Engineer: What is the target, and where does the binder sit?

Analyst: It is bacterial ribosome hibernation promoting factor, which helps keep ribosomes dormant. The site consists mostly of strands, with neighbouring loops and a little helix. All structures and binding changes here are computed by a model, not measured.

Engineer: The target sequence is: MGTTTISFRHIDPDESLRAYAEEKMARLQKYVEVPLDIHVVLSLERKYRQRVDVMCTLNGTVINAHEVMDDMRAAIDKILDKLERRLIRYREKLKKYREVKPKYTTSFQEQGSAKIIIPRTIDAKPMDHEEAIMQLEASGNSFMIFRDRGKGNVCVVYKRKDGNFSLIETTGKTA

The starting design, a three-helix minibinder of 66 residues, is: DLEEDAETLEEFMKHLSEEEMVEYVVNRAKDYREELIEEGVSEEEARERMLELLIMRLSLVQEYFN

Modelled complex:
């Protein structure tokens, strides 16, 4: 059996609410056969909206969701429904792709017209996609931000838990 | 609201590996795009705001683990 951890942020801890969240989240375990570790953050958002964030980990995969509502118990009920659907979808994908060998795949985003301001805390060296993947593997980091040599746009490459790579392209240049 | 998202991210980083946090951030950004579309934002603008959030959050993950 996995674990469920409830945290409160910007609201007073409430043991009846903790018990409610723990009871509801425990129902998620029935959708998967591996231990499901669940972390819940119950918080107050601006304008006094009730917010719940849930992160589930199983077998190195992350399934997460959030909800914002006027009532915390309603938010917990709604996020439970959302997570149940996501866990069922994950399980169906496992049946279809159970034996996947490592390779890279490209996730392209269609380019837009808006400028994107890129933080300076991450290196954006020029590279092509194959070079970026090789450098990511050599670095031991989990992701890398680089500038596509051909288009000049900023890209993100990261390694997925299944061993494949995803590439995300922006449409803007740094200011 | 970006500050609240960042605080939640910091809470989860205490419990996840860098690789898991990258996946969390990617999932959150995709949900953000869908929320914007449901609120009436154009698909083009929603995608651009999703990418901006993704890059900002990944830089926070990188700072935390490096």
């Amino acid at each position: 059996m996995g674990t469920t951890t409830i945290s409160f942020r910007h609201i007073d801890p409430d043991e009846s609410l903790r018990a409610y969240a723990e009871e509801k989240m425990a129902r998620l375990q029935k959708y998967v056969e591996v231990p499901l570790d669940i972390h819940v953050v119950l918080s107050l958002e601006r304008k006094y909206r009730q917010r719940v964030d849930v992160m589930c980990t199983l077998n190195g995969t992350v399934i997460n969701a959030h909800e914002v509502m006027d009532d915390m118990r309603a938010a917990i009920d709604k996020i439970l429904d959302k997570l149940e659907r996501r866990l069922i979808r994950y399980r169906e994908k496992l049946k279809k792709y159970r034996e996947v060998k490592p390779k890279y795949t490209t996730s392209f985003q269609e380019q837009g017209s808006a400028k994107i301001i890129i933080p300076r805390t991450i290196d954006a060296k020029p590279m092509d996609h194959e070079e970026a993947i090789m450098q990511l593997e050599a670095s031991g980091n989990s992701f890398m931000i680089f500038r596509d040599r051909g288009k000049g746009n900023v890209c993100v490459v990261y390694k997925r838990k299944d061993g494949n790579f995803s590439l995300i392209e922006t449409t803007g240049k740094t200011a | 609201d970006l500050e609240e998202d960042a605080e939640t991210l910091e809470e989860f980083m205490k419990h996840l590996s860098e690789e898991e946090m990258v996946e969390y951030v990617v999932n959150r950004a995709k949900d953000y795009r869908e929320e914007l579309i449901e609120e009436g934002v154009s698909e083009e603008e929603a995608r651009e705001r999703m990418l901006e959030l993704l890059i900002m959050r990944l830089s926070l993950v990188q700072e935390y683990f490096n």

What does I55L do in the binder's third helix?

Analyst: I55 grazes target I118, V154, V156 and T170. With leucine, predicted binding is unchanged. L55 keeps no steady contact, so those light touches probably matter little. The starting design remains the incumbent, our best so far.

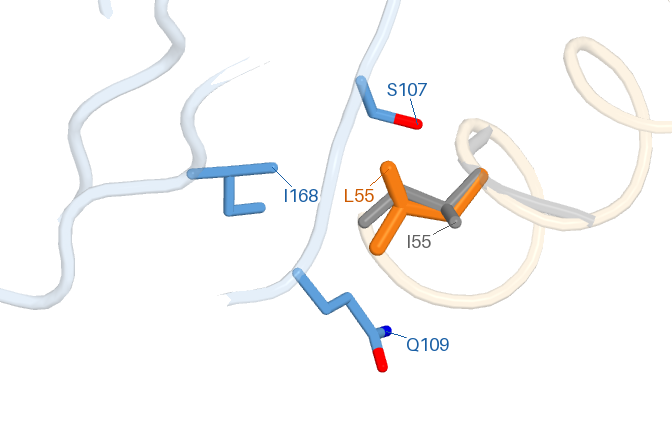
Binder edit I55L near target S107, Q109 and I168, with the old side chain gray, the new one orange and target residues blue. The close-ups each come from a single predicted structure, whose polar contacts are dashed; the text counts only contacts that most of the models share.

Engineer: And its neighbour, L54V?

Analyst: L54 rests against target I168. Shortening it is predicted to be harmless, though it gains nothing and is not kept. Valine only brushes target V156, suggesting that the I168 contact is dispensable here.

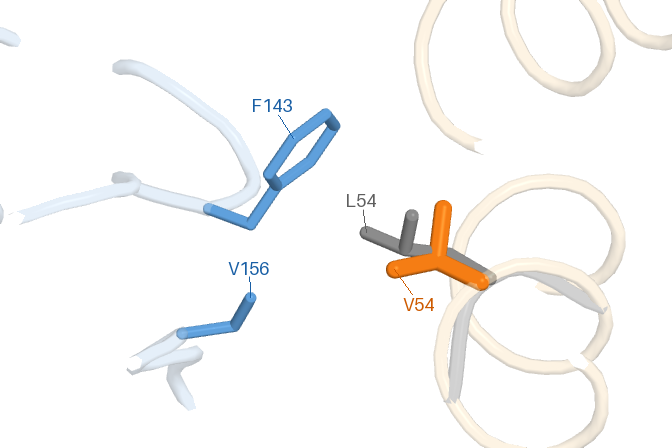
L54V with target F143 and V156.

Engineer: What about Y24I with L51H?

Analyst: Y24, in the second helix, lies against target M55, V62 and N64, while L51 skims target I116, I168, E169 and T170. This variant is a poorer predicted binder, and the model cannot place it reliably. Losing a broad aromatic surface could explain that, as could putting polar histidine near hydrophobic groups.

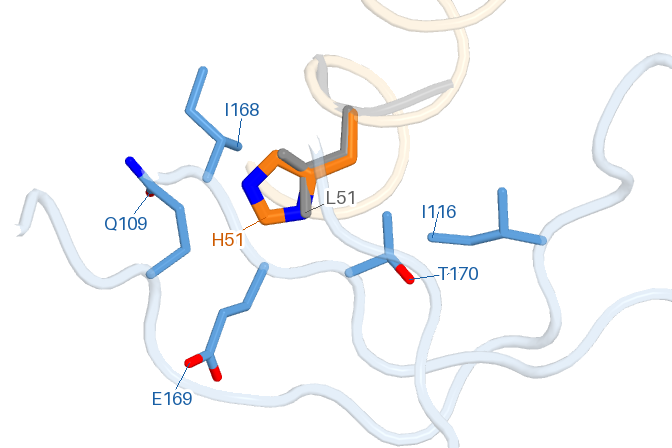
L51H overlaid on the incumbent's pose, near target I116, I168 and T170.

Engineer: How does Q62W fare?

Analyst: Q62, late in the third helix, leans on target F143. Predicted binding stays about level. Tryptophan meets target I118 in a shifted pose, apparently trading one contact for another, and the incumbent stands.

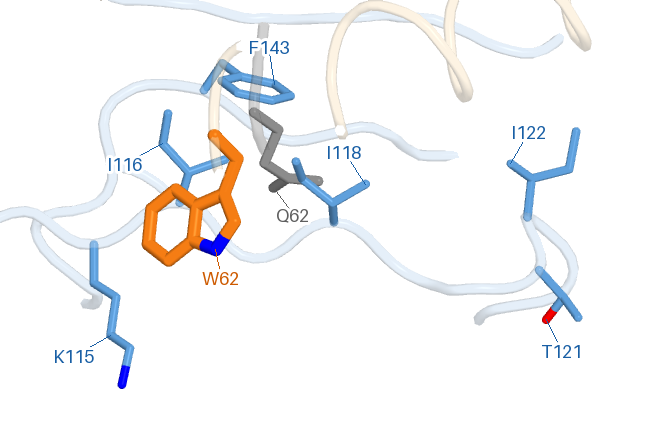
Q62W with target I116, I118 and F143.

Engineer: E52K reverses a charge. What follows?

Analyst: E52, also in the third helix, has only a glancing contact with target I116. The reversal is predicted to be harmless but is not kept. The pose moves and lysine finds no steady partner, so charge seems unimportant here.

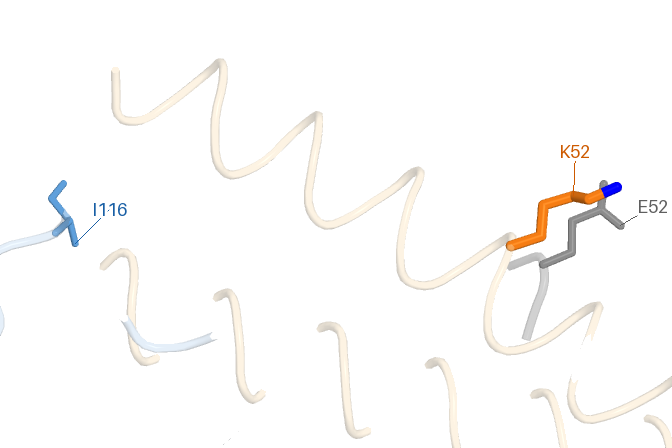
E52K beside target I116.

Engineer: And T8V in the first helix?

Analyst: T8 sits against target D53. The modelled interface improves, making this variant the incumbent. As the pose adjusts, valine retains D53 and adds target V41. Replacing a hydroxyl with a methyl preserves the branched shape and probably suits that hydrophobic neighbour better.

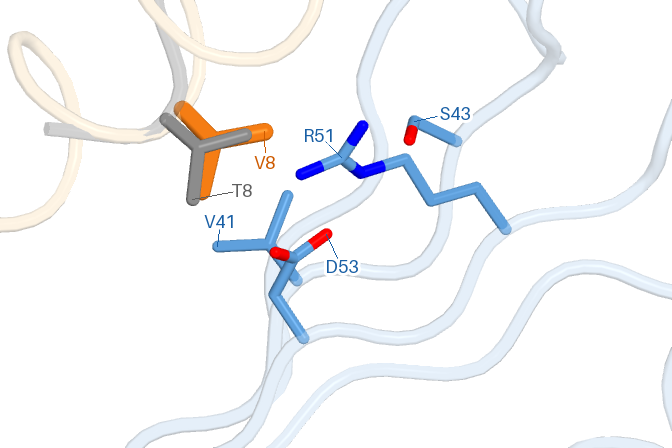
T8V with target V41, R51 and D53.

Engineer: What happens with R28H and E48Y?

Analyst: R28, in the second helix, contacts target H66 and sits near the like-charged target R51. E48, in the third, grazes target I116. Predicted binding is greatly reduced, with no dependable pose. Either edit could be responsible, and both are dropped.

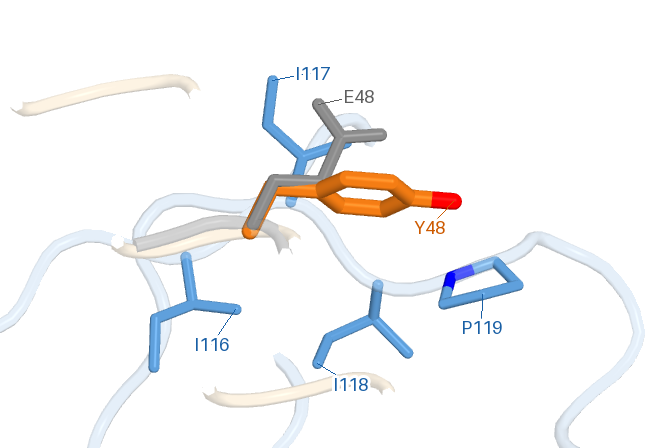
E48Y overlaid on the incumbent's pose, near target I116, I117 and I118.

Engineer: And E4R with E23Q?

Analyst: E4 lies against target E45, acid beside acid, and E23 against target V62. The pair is computed to be strongly favorable, and both edits join T8V in the incumbent. R4 contacts target H10 and E45 and hydrogen-bonds to the backbone of target L44. Q23 hydrogen-bonds to the backbone of target G60 and V62.

Both new side chains can donate hydrogen bonds, which glutamate normally cannot, and R4 plausibly relieves repulsion. The pose also shifts, taking binder L58 and Q62 off target F143, so neither edit can take sole credit.

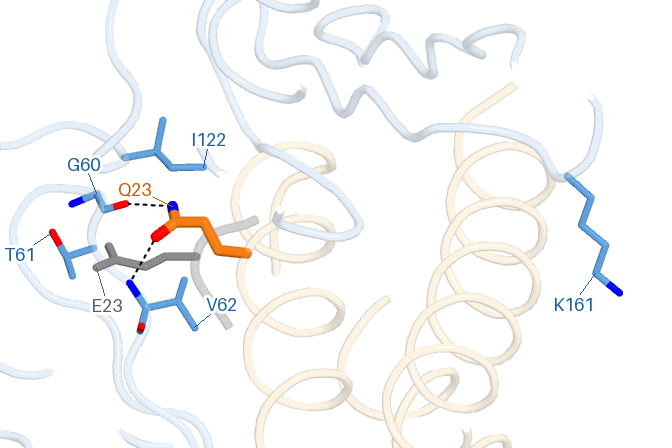
E23Q with target G60, T61 and V62.

Engineer: From there, what about R28N with R47Q?

Analyst: R28 is still near target R51, and R47, in the third helix, now rests on target S142. The modelled interface deteriorates sharply. N28 just reaches target N64 and H66, Q47 skims target V154, and binder V8 loses target V41 in a shifted pose. Any relief of repulsion seems outweighed by lost packing.

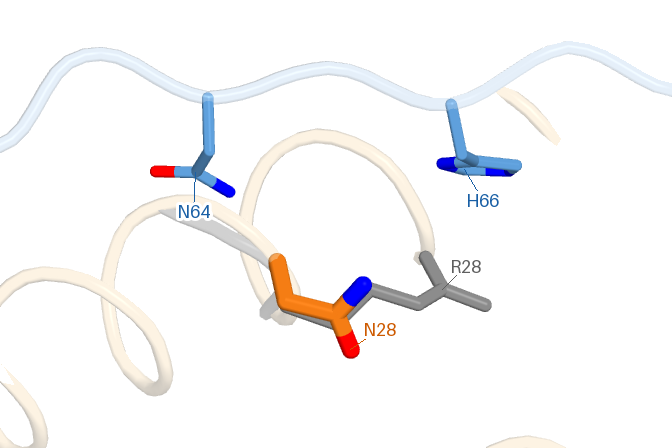
R28N with target N64 and H66.

Engineer: What does R47E do alone?

Analyst: It replaces the arginine touching target S142, and predicted binding is essentially unchanged. Glutamate forms a salt bridge with target R147, but other contacts come and go as the pose moves. The incumbent stays. Since arginine is dispensable here, R28N looks the likelier cause of the previous loss.

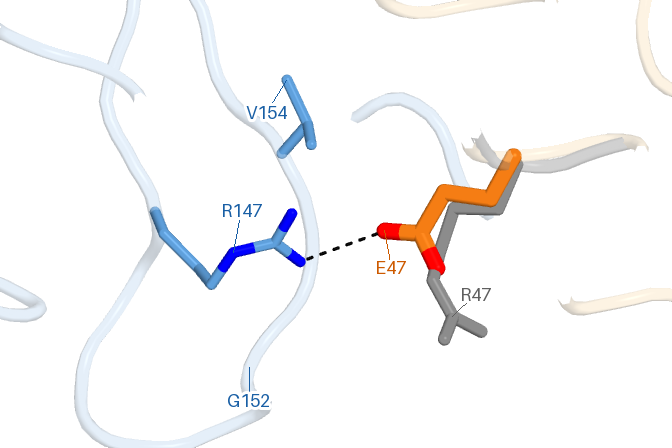
R47E with target R147, G152 and V154.

Engineer: And D1S, at the binder's tip?

Analyst: D1 is close to the similarly charged target E45. Serine is computed to be neutral and is not kept. Its backbone hydrogen-bonds to E45, but a flexible terminus may gain little from that.

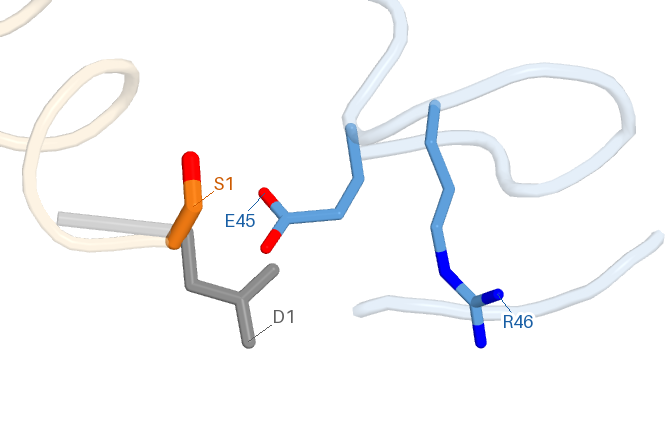
D1S with target E45 and R46.

Engineer: How about D1G with E7R?

Analyst: D1 neighbours target E45 as before, and E7, in the first helix, hydrogen-bonds to target H10. Together the edits are predicted to be very harmful. G1 makes a backbone bond like serine's, while R7 touches H10 without a hydrogen bond, and binder V8 and F12 lose some packing. The tolerance of D1S points toward E7R, though glycine could have its own cost.

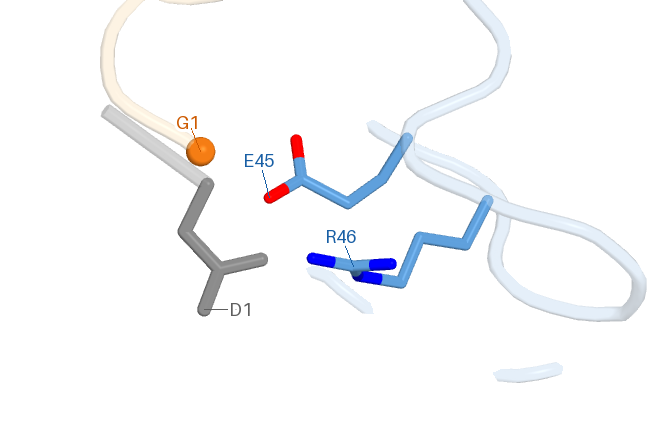
D1G with target E45 and R46.

Engineer: What comes of L58Y?

Analyst: L58, in the third helix, nestles against target V156 and I168. The variant is neither a better nor a poorer predicted binder, so leucine stays. Tyrosine reaches target I118, I122 and I145 in a new pose, while binder E11 and E18 lose hydrogen bonds. The changes may cancel out.

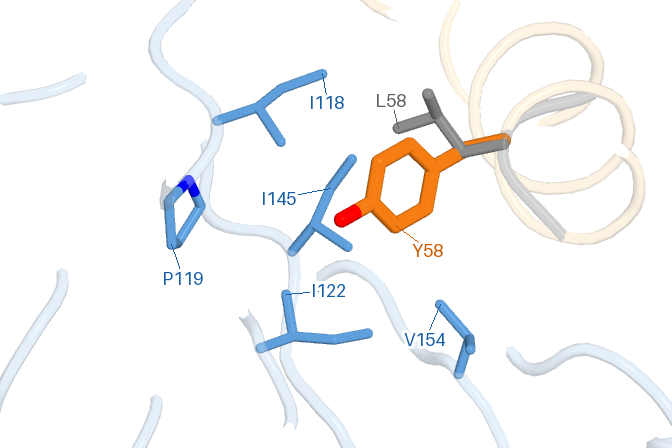
L58Y with target I118, I122 and I145.

Engineer: And R28K?

Analyst: R28 faces the positive target R51. With lysine, predicted binding holds steady, and the incumbent remains. K28 is still near R51 but forms a salt bridge with target D53 and a hydrogen bond with target H66, while binder V8 and E11 lose target V41. Considering the histidine and asparagine variants, a long positive side chain may suit this position, although both carried another edit.

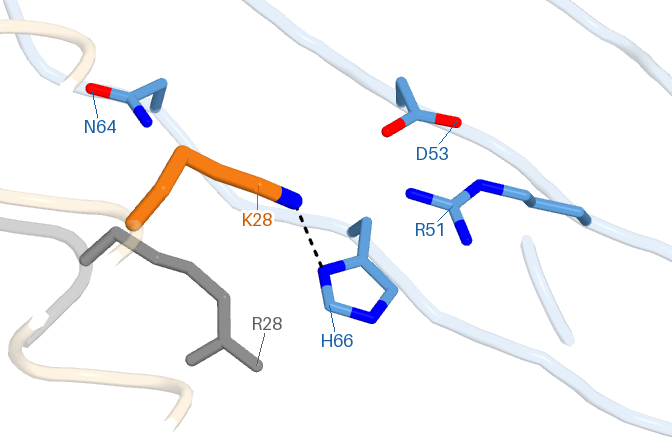
R28K with target R51, D53 and H66.

Engineer: What about D31Y with L51F?

Analyst: D31, in the second helix, forms a salt bridge with target R86, and L51 now contacts target F143 and Y158. The combination is computed to be unfavorable. Y31 merely lies against R86, and F51 meets target V154 in a shifted pose. Either the lost charge pair or the bulkier ring could account for it.

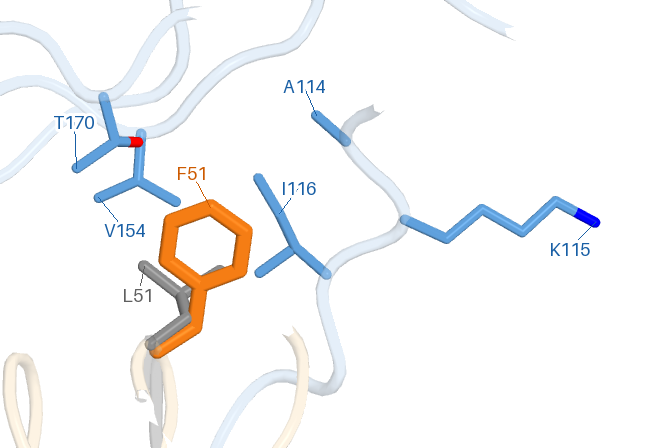
L51F with target I116, V154 and T170.

Engineer: And Q23I with N27L, both in the second helix?

Analyst: Q23 hydrogen-bonds to the backbone of target G60 and V62, and N27 to that of V62 and to target N64. Predicted binding is much reduced. Both replacements still touch V62, but the hydrogen bonds vanish. Hydrocarbon side chains cannot satisfy backbone polar groups, which likely explains the loss, though each edit's share is unknown.

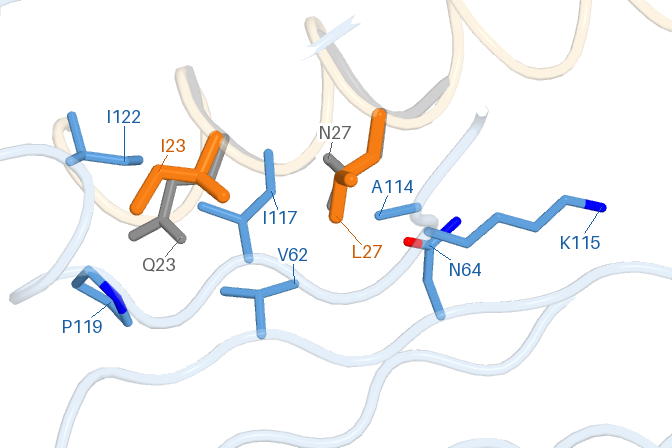
Q23I and N27L with target V62, N64 and I122.

Engineer: How does R4K with E7R turn out?

Analyst: R4 contacts target H10 and E45 and bonds to the backbone of target L44, while E7 bonds to H10. This is a far poorer predicted binder. K4 retains only E45, and R7 does hydrogen-bond to H10. E7R appears in both this loss and the D1G variant, perhaps because it brings positive charge near target R9. It is never tested alone, however, and lysine's lost contacts may matter too.

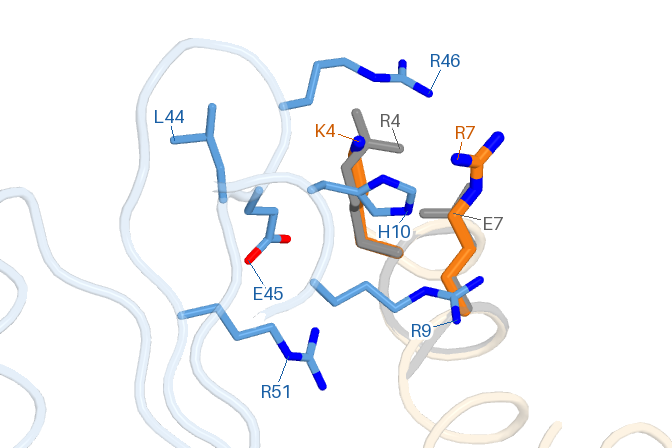
R4K and E7R with target R9, H10, L44 and E45.

Engineer: And L16F?

Analyst: L16, in the loop between the first two helices, touches target M55. The edit is predicted to be helpful and enters the incumbent. Phenylalanine keeps M55 and adds target H39 and T57, so its broad ring probably covers the strand surface more fully.

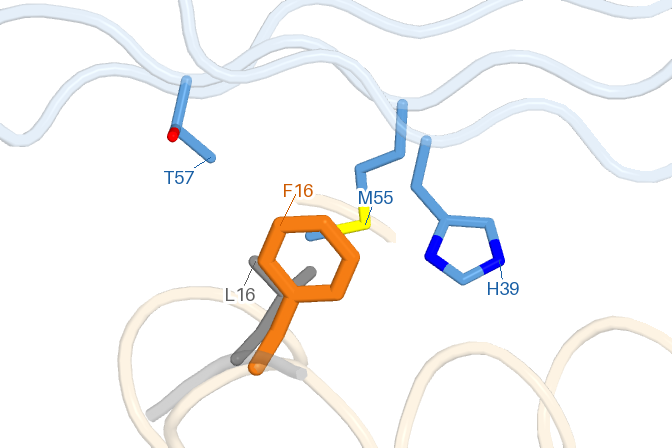
L16F with target H39, M55 and T57.

Engineer: Which design is best overall?

Analyst: The one carrying E4R, T8V, L16F and E23Q. Its predicted binding is greatly improved over the start, and its modelled interface is confident.

Its sequence is: DLERDAEVLEEFMKHFSEEEMVQYVVNRAKDYREELIEEGVSEEEARERMLELLIMRLSLVQEYFN

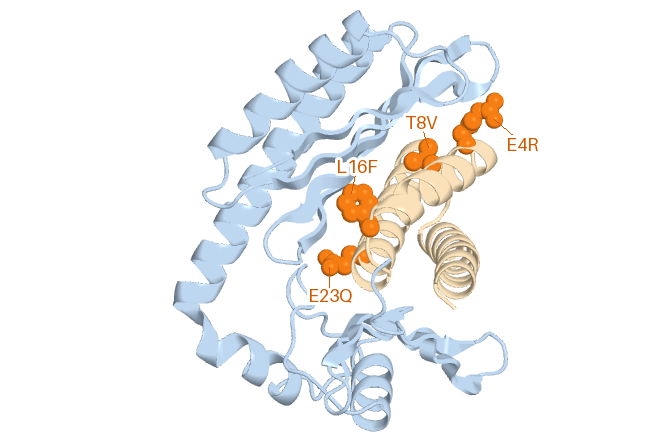
The final complex, with the target pale blue, the binder pale orange and side chains that differ from the start as orange spheres.

Engineer: So what does this target want from a binder?

Analyst: The predictions favor hydrophobic cover over target H39, V41, M55 and T57, with a small nonpolar valine at binder position 8 and phenylalanine at 16, alongside the existing F12 and Y24. Along target G60 to N64, they favor amide side chains that can hydrogen-bond to backbone, as binder Q23 and N27 do.

On evidence mostly from paired edits, they also favor arginine at binder position 4 near target E45, glutamate at 7 beside target H10, arginine or lysine at 28, and aspartate at 31 opposite target R86. The third helix tolerates several single edits without predicted gain, although both variants replacing L51 fare worse. The things to avoid appear to be arginine at 7, shorter side chains at 28, and making 23 and 27 hydrophobic together.